Designing a minibinder for a Sphingobacterium MaoC family dehydratase

The target is a MaoC family dehydratase from an unclassified Sphingobacterium.

Target sequence: MIIINNYEEYKSHEGKVLGVSQWHQIDQAQINKFADATLDHQWIHVDEEKAKNEGPFKSTIAHGYLTLSLIPYLWKQIADVRNVKMEINYGIENLRFGAPVLVNDEVQLEATVKSISNLRGTVKATITAKLNVKGNNKPVYVGDVVFLYHFND

Starting binder: GEKIEFEFPEATRAFAQNVLAMFKAQNGSDTLDRSDAEFLLRVLEIAAEDYKKEGYVSDTFTVVFEYDDDEVDVEIKD

Modelled complex:
């Protein structure tokens, strides 16, 4: 886990990989909870028998948005940005989904600092988020998460 | 105190309202300190620049910053 105390420390990582999270297994229970929360019960996600026998992956798969939704949990394992009065989750840019995540697959977030800029005291961090899935060299997704930071004096 | 007015694209009004509300709730006050007011102004400038880069043309709204010592009253005009 990388500790970042201010703009200068954040900037020093620009263009570099900050780190990776631990591997996290997505099981059927987690998929089913996400289906309930999002009202997305498409059979490929929740019907284990039909997905096994008739599906293209011979397994249920996680929702693409479930894999994206794990960013806050996985990001905390990579970076601890301190001395912040306010942080705004400004947006996500250039997101593309790729490889599927089958039930019981393990995923890992890899975070790279794409750019850090200081706009007269407001810090804009663009973090490339790449989700890896164990056993497949094609990422689950790649996209840019944009944060705006108000650091303490 | 001194009043300064800024215009921003109408599309950014909801964002401005949300950030201002977050500061007021966080601080327990209807006014901002100068540091918080500066941050609000800068995030609105960032949002306005991003809106402009996408080629959209829009009406504007006015935000008024009124400075009194270390307190800033921020008003988003209707």
């Amino acid at each position: 886990m990388i500790i970042i105390n201010n703009y200068e420390e954040y900037k020093s990582h620009e263009g570099k990989v900050l780190g990776v999270s631990q591997w996290h297994q997505i099981d059927q229970a987690q998929i089913n909870k996400f289906a309930d929360a999002t009202l997305d019960h498409q059979w490929i996600h929740v019907d284990e028998e039909k997905a096994k026998n008739e599906g293209p992956f011979k397994s249920t798969i996680a929702h693409g948005y479930l894999t994206l939704s794990l960013i806050p949990y996985l990001w905390k394992q990579i970076a601890d940005v301190r001395n912040v009065k306010m942080e705004i989750n400004y947006g996500i840019e250039n997101l593309r989904f790729g490889a599927p995540v089958l039930v019981n697959d393990e995923v890992q977030l890899e975070a790279t600092v794409k750019s850090i800029s200081n706009l007269r005291g407001t810090v804009k961090a663009t973090i490339t988020a790449k989700l890896n899935v164990k056993g497949n060299n094609k990422p689950v997704y790649v996209g840019d998460v944009v944060f705006l930071y108000h650091f303490n004096d | 105190g001194e009043k300064i007015e800024f215009e921003f694209p109408e599309a950014t009004r909801a964002f401005a309202q949300n950030v201002l509300a977050m500061f007021k709730a966080q601080n327990g006050s209807d006014t901002l300190d100068r540091s918080d007011a500066e941050f609000l102004l800068r995030v609105l400038e960032i949002a306005a620049e991003d809106y402009k880069k996408e080629g959209y043309v829009s009406d504007t709204f006015t935000v008024v910053f009124e400075y009194d010592d270390d307190e800033v009253d921020v008003e988003i005009k209707d």

All structures and binding effects here are computed, not measured, and may be mistaken.

Problem. In the binder's first helix, Val19 rests against target Ile88, while Lys24 has no steady partner. Evaluate V19I with K24Q against the starting baseline: is the predicted binder better, worse or equivalent?

Solution. Better, and this mutant becomes the baseline. Ile19 still meets target Ile88 and Gln24 stays free, although binder Glu45 loses its salt bridge to target Arg120. The extra carbon may fill the hydrophobic contact more fully, but neither change is tested alone.

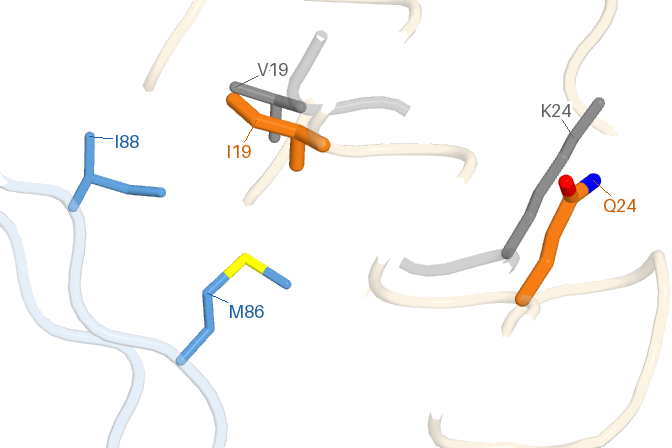
V19I and K24Q with target Met86 and Ile88, showing old side chains in gray, new ones in orange and target residues in blue. These views use one predicted model apiece and draw its polar contacts as dashes; the text counts only contacts that most of the models share.

Problem. Binder Gln26 hydrogen-bonds to the backbone of target Lys85. In the second helix, Phe39 nestles among target Met86, Ile88, Thr122, Tyr149 and His150, and Ala47 touches target Tyr90. If Q26M, F39A and A47D were the only differences from the baseline, would predicted binding remain the same?

Solution. No, it would fall sharply, with no reliable placement of the binder. Removing such a well-connected ring is a plausible cause, though the lost hydrogen bond and new charge may contribute. The baseline stands.

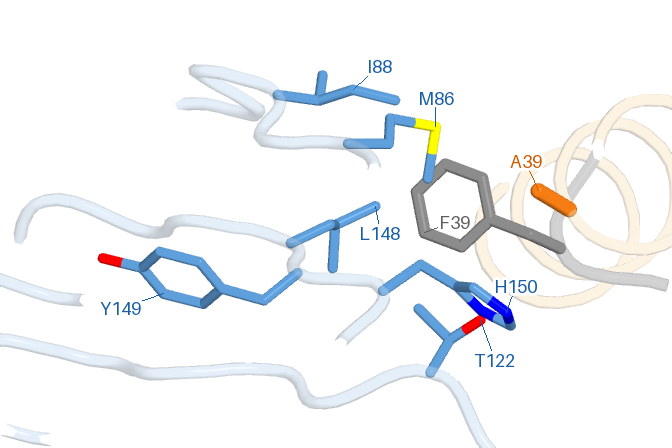
F39A with target Met86, Ile88, Thr122, Tyr149 and His150.

Problem. Binder Asp33, in a loop, and Asp36, in the second helix, form salt bridges with target Lys85, whose backbone binds Gln26. Asp36 also hydrogen-bonds to target His150. Do Q26N, D33Y and D36A strengthen predicted binding?

Solution. No, it gets much weaker, and the mutant is dropped. The model finds no dependable complex, probably because the lysine loses both acidic partners at once.

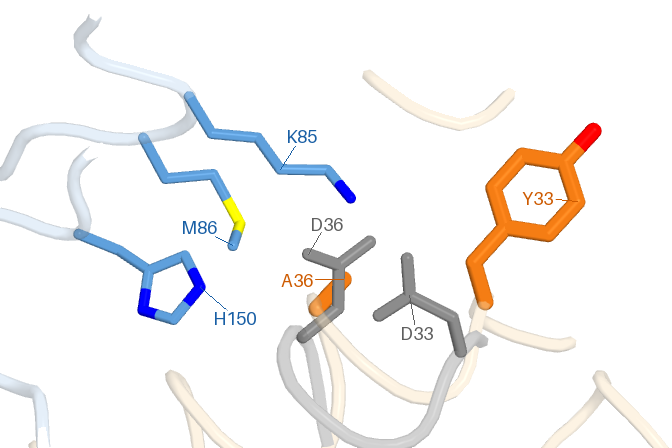
D36A and D33Y with target Lys85, Met86 and His150.

Problem. Binder Phe23 lies against target Met86 and His150, Glu38 grazes target Arg120, and Ile46 contacts target Tyr90, Leu119 and Leu148. What are F23W, E38H and I46V likely to do to binding?

Solution. Likely diminish it greatly, so none is kept. The docking becomes too uncertain to read contacts from. Tryptophan might crowd its site, or valine underfill its own.

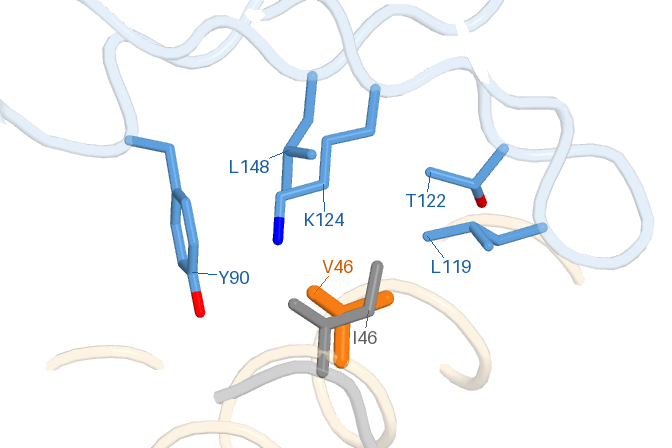
I46V with target Tyr90, Leu119 and Leu148.

Problem. Binder Arg42 lies along target Leu119, Arg120 and Thr122, placing two positive charges close together. Binder Leu41 has no lasting target contact. What do L41K and R42T do to predicted binding?

Solution. They strengthen it, and both enter the baseline. Thr42 keeps the contacts with target Leu119 and Thr122, Lys41 stays free, and binder Glu45 regains its salt bridge to target Arg120. Relief of charge repulsion is the likely reason, though L41K could contribute.

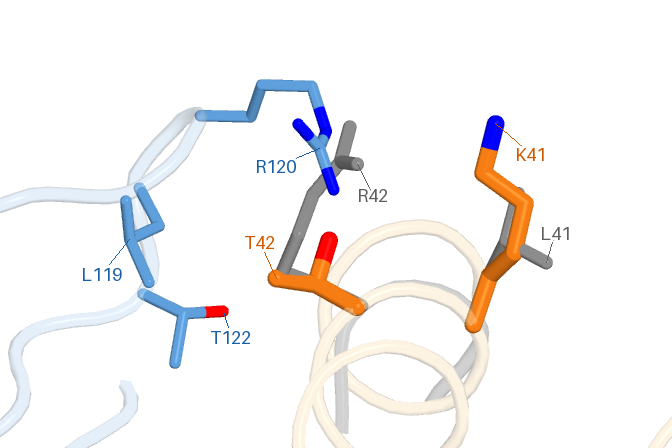
R42T and L41K with target Leu119, Arg120 and Thr122.

Problem. Binder Phe15, in the first helix, leans on target Ile88 and Tyr90, Gln26 bonds to the target Lys85 backbone, and Thr42 meets target Leu119 and Thr122. Which better describes the F15L, Q26L, T42R mutant: a stronger predicted binder than the baseline, or a weaker one?

Solution. A weaker one, and it is set aside. Leu15 only brushes target Ile88, and Leu26 only skims target Lys85 and Met86. Arg42 hydrogen-bonds to the target Leu119 backbone but again sits beside target Arg120. Renewed repulsion, thinner packing or both could be responsible.

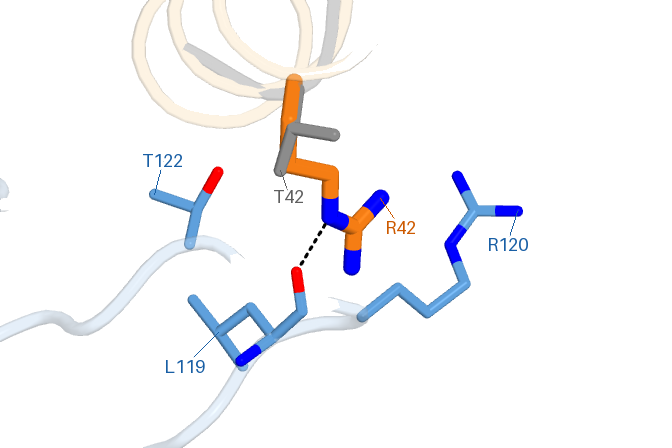
T42R with target Leu119, Arg120 and Thr122.

Problem. In the binder's first helix, Met22 touches target Met86, Ala25 has no steady partner, and Gln26 holds the target Lys85 backbone. Evaluate M22G, A25E and Q26L together: better, worse or equivalent in the prediction?

Solution. Better, and all three are carried forward. Gly22 and Leu26 hardly reach the target, and Glu25 makes no lasting contact. However, target Lys85 gains packing from binder Phe23 and a hydrogen bond from Asn27, while losing one from Ser35. The helix may settle more favorably around the lysine, but no single change can be credited.

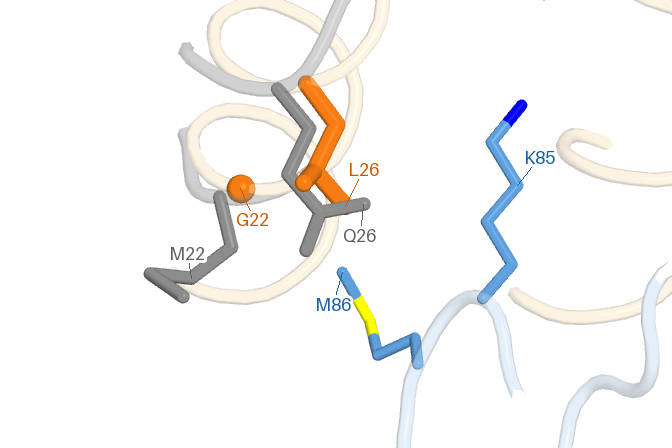
Q26L and M22G with target Lys85 and Met86.

Problem. Binder Ile19 sits against target Ile88, and Asp50, in the second helix, both touches and hydrogen-bonds to target Tyr90. If I19L and D50A were the only differences from the baseline, would predicted binding hold?

Solution. No, it would drop steeply, so the baseline stays. Leu19 reaches target Met86 as well as Ile88, but Ala50 cannot make the hydrogen bond, and binder Phe15 and Ala47 also leave target Tyr90. Losing this grip on the tyrosine probably matters, though leucine's different branching may too.

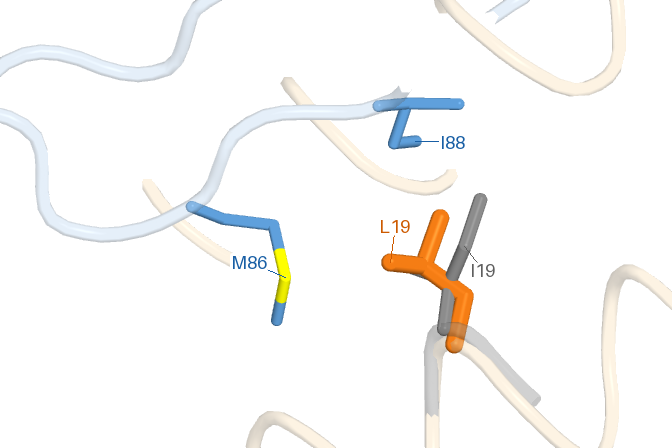
I19L with target Met86 and Ile88.

Problem. Binder Phe15 contacts target Ile88 and Tyr90, and Glu45 pairs with target Arg120. Do F15L and E45Q strengthen predicted binding?

Solution. No, it stays about the same, and the baseline is retained. Leu15 makes only faint contact with target Ile88, binder Ile19 extends to target Met86, and Gln45 hydrogen-bonds to target Arg120. The ring and the charge both seem replaceable here, which casts more suspicion on T42R in the earlier F15L mutant.

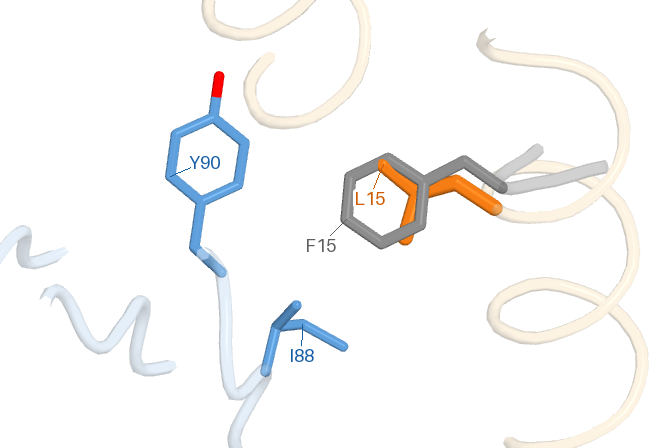
F15L with target Ile88 and Tyr90.

Problem. Binder Asp33 and Asp36 pair with target Lys85, Asp36 also bonds to target His150, and Ala47 touches target Tyr90. What are D33E, D36Y and A47L likely to do to binding?

Solution. Likely diminish it severely, and they are discarded. Glu33 keeps its salt bridge, and Leu47 adds a backbone hydrogen bond with target Tyr90. Tyr36, however, merely lies against target Lys85 and Met86, and binder Phe23 loses target Lys85 and His150. A bulky ring seems a poor substitute for Asp36's polar bonds, although the other changes may share the blame.

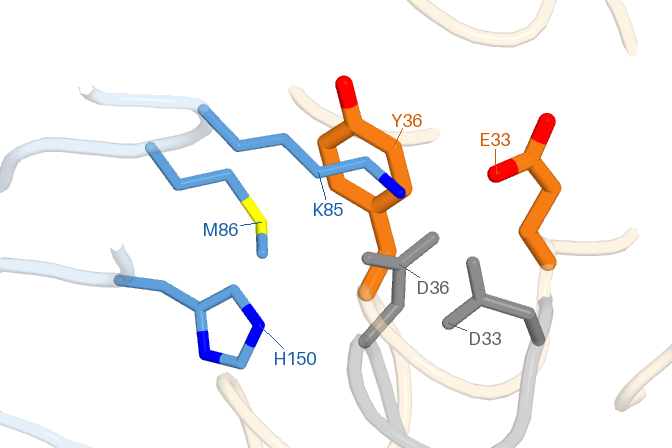
D36Y and D33E with target Lys85, Met86 and His150.

Problem. Binder Ile19 contacts target Ile88, while Ser35, in the second helix, just grazes target His150. What do I19Y and S35D do to predicted binding?

Solution. They weaken it greatly and are not kept. Tyr19 spans target Met86 and Ile88, Asp35 remains marginal, and binder Phe15 slips off target Tyr90, as it does in the I19L mutant. Position 19 may be sensitive to shape, but the contacts do not fully explain so large a loss.

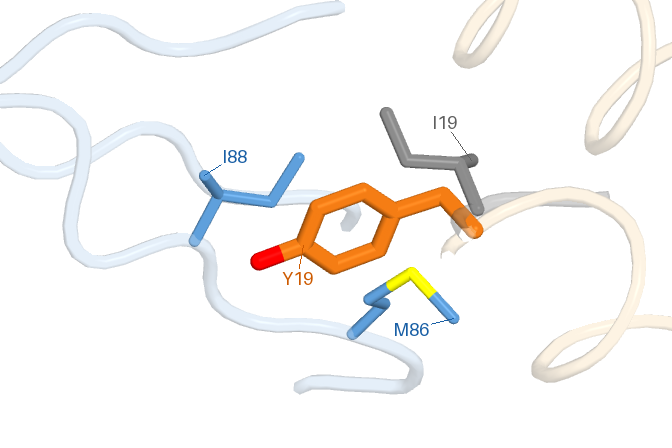
I19Y with target Met86 and Ile88.

Problem. Binder Leu26 skims target Lys85 and Met86, Thr42 meets target Leu119 and Thr122, and Val43 rests on target Leu148. Is the L26H, T42L, V43K mutant predicted to be a stronger binder than the baseline, or a weaker one?

Solution. A far weaker one, with no trustworthy binding arrangement, so the baseline holds. Forcing a charged lysine into Val43's hydrophobic site is the likeliest cost, though it is not isolated.

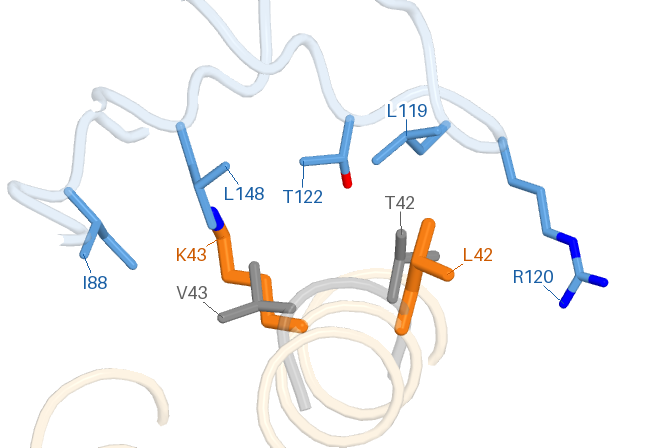
T42L and V43K with target Leu119, Thr122 and Leu148.

Problem. Binder Phe23 touches target Lys85, Met86 and His150, while Leu26 makes only glancing contact with the first two. Evaluate F23L with L26V: a better, worse or equivalent predicted binder?

Solution. Equivalent, so the baseline is unchanged. Leu23 keeps only target Met86, but Val26 settles against target Lys85 and binder Val43 gains target Ile88. These contacts may make up for the smaller side chain at position 23.

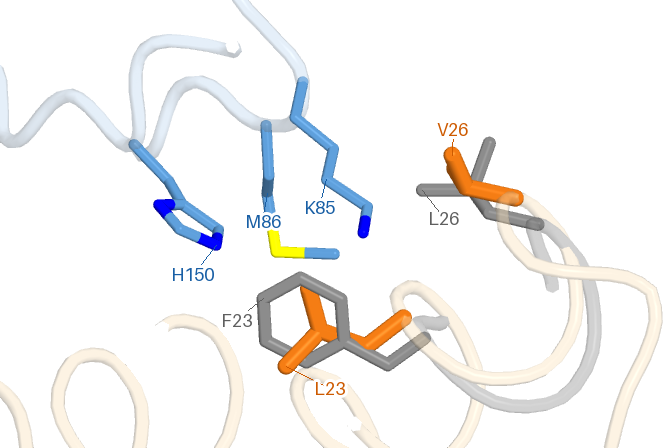
F23L and L26V with target Lys85, Met86 and His150.

Problem. Binder Asp33 pairs with target Lys85, and Phe39 fills the space among target Met86, Ile88, Thr122, Tyr149 and His150. With D33K and F39V as the only differences, would predicted binding remain the same?

Solution. No, it would decrease greatly, and the mutant is dropped. Lys33 finds no stable partner, Val39 retains only target Met86 and His150, and the binder shifts, breaking Asn27's bond to target Lys85. Both the charge reversal and the unfilled space are plausible causes.

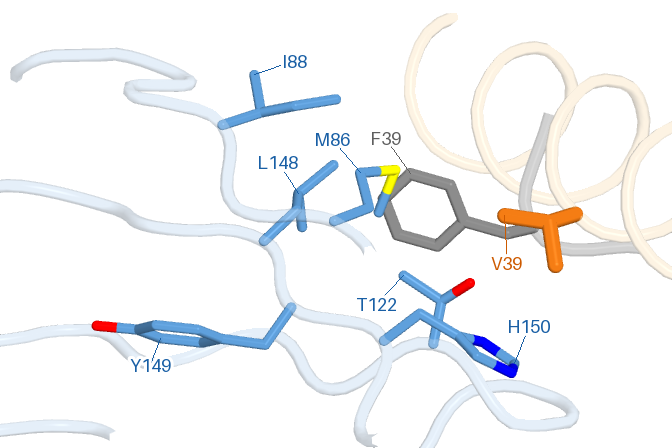
F39V with target Met86, Ile88, Thr122, Tyr149 and His150.

Problem. Binder Ser35 is at the fringe of target His150, and Val43 lies against target Leu148. Do S35H and V43N strengthen predicted binding?

Solution. No, it gets much weaker, and neither is adopted. His35 stays peripheral, while Asn43 only brushes target Ile88, Thr122 and Leu148. Binder Thr42 also loses target Leu119, and Ala47 loses target Tyr90. As with lysine, a polar group at position 43 probably suits this greasy surface poorly.

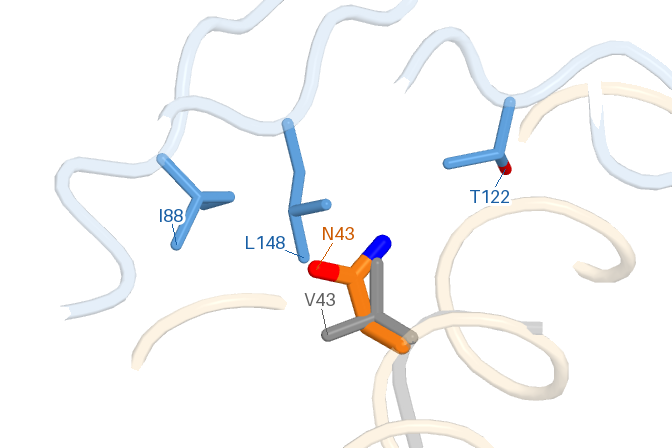
V43N with target Ile88, Thr122 and Leu148.

Problem. Binder Phe39 is surrounded by target Met86, Ile88, Thr122, Tyr149 and His150, and Ala47 adjoins target Tyr90. What are F39D and A47V likely to do to binding?

Solution. Likely diminish it drastically, leaving the baseline in place. The binder can no longer be positioned with any certainty. Aspartate would remove the ring and put a charge against hydrophobic side chains, and valine may add crowding.

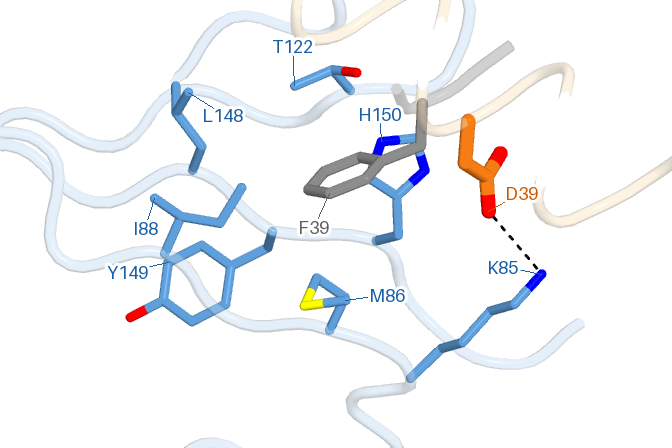
F39D with target Met86, Ile88, Thr122, Tyr149 and His150.

Problem. Binder Ile19 meets target Ile88, Gly22 scarcely reaches target Met86, and Thr42 touches target Leu119 and Thr122. What do I19T, G22M and T42R do to predicted binding?

Solution. They weaken it greatly and are discarded. Met22 restores packing with target Met86, but Thr19 makes only faint contacts. Arg42 again crowds target Arg120, which loses its salt bridge to binder Glu45. Repulsion and poorer hydrophobic packing probably combine.

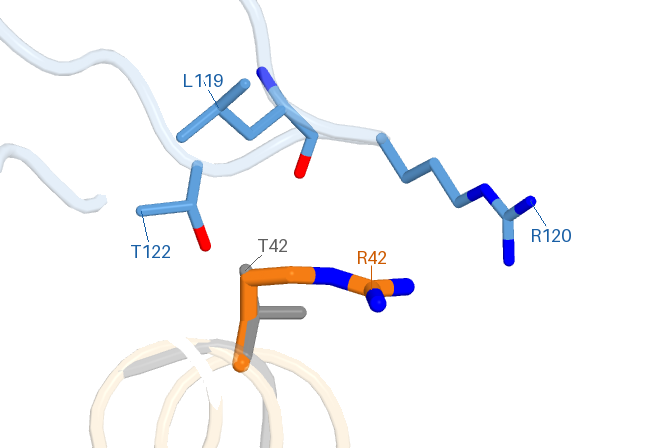
T42R with target Leu119, Arg120 and Thr122.

Problem. Binder Asn27 hydrogen-bonds to target Lys85, Glu38 now forms a salt bridge with target Arg120, and Phe39 occupies its site between target Met86, Ile88, Thr122, Tyr149 and His150. Is the N27L, E38R, F39L mutant a stronger predicted binder than the baseline, or a weaker one?

Solution. A much weaker one, so it is not adopted. Leu27 and Arg38 have no steady partners, and Leu39 reaches only target Met86 and His150. The binder shifts, and its Asp33 loses target Lys85. Leucine apparently cannot cover what the ring does, though the lost polar bonds may matter as much.

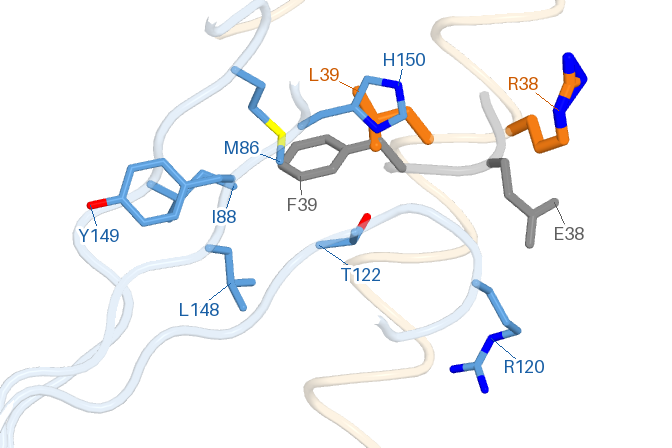
F39L and E38R with target Met86, Ile88, Arg120, Thr122, Tyr149 and His150.

The best design carries V19I, M22G, K24Q, A25E, Q26L, L41K and R42T. It is predicted to bind far better than the start, with a confidently modelled interface.

Final binder: GEKIEFEFPEATRAFAQNILAGFQELNGSDTLDRSDAEFLKTVLEIAAEDYKKEGYVSDTFTVVFEYDDDEVDVEIKD

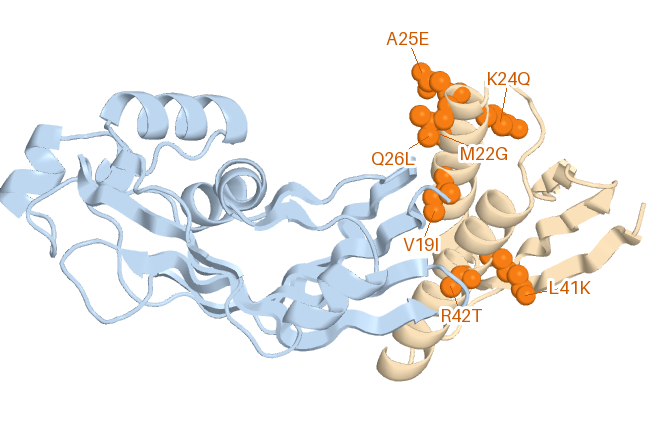
The final complex, with the target in pale blue, the binder in pale orange and the side chains that differ from the start as orange spheres.

The predictions favor hydrophobic side chains laid across the target's strands, with acidic groups at the edges. At the center, they favor phenylalanine at binder position 39, facing target Met86, Ile88, Thr122, Tyr149 and His150. Around it they favor Ile19 against target Ile88, Val43 against target Leu148, and Ile46 against target Tyr90, Leu119 and Leu148. Binder Ala47 and the hydrogen-bonding Asp50 complete the hold on target Tyr90.

Target Lys85 is best served by binder Asp33, Asp36 and Asn27, with Asp36 also bonding to target His150. Near target Arg120, the predictions favor binder Glu38 and Glu45, with a small, neutral Thr42. Binder positions 15, 23, 26 and 45 appear to tolerate some substitution.

Because every mutant combines changes, these preferences are inferences. The predictions argue against shrinking Phe39, reshaping Ile19, making position 43 polar, removing the acids around target Lys85 or the bond to target Tyr90, and placing a positive charge beside target Arg120.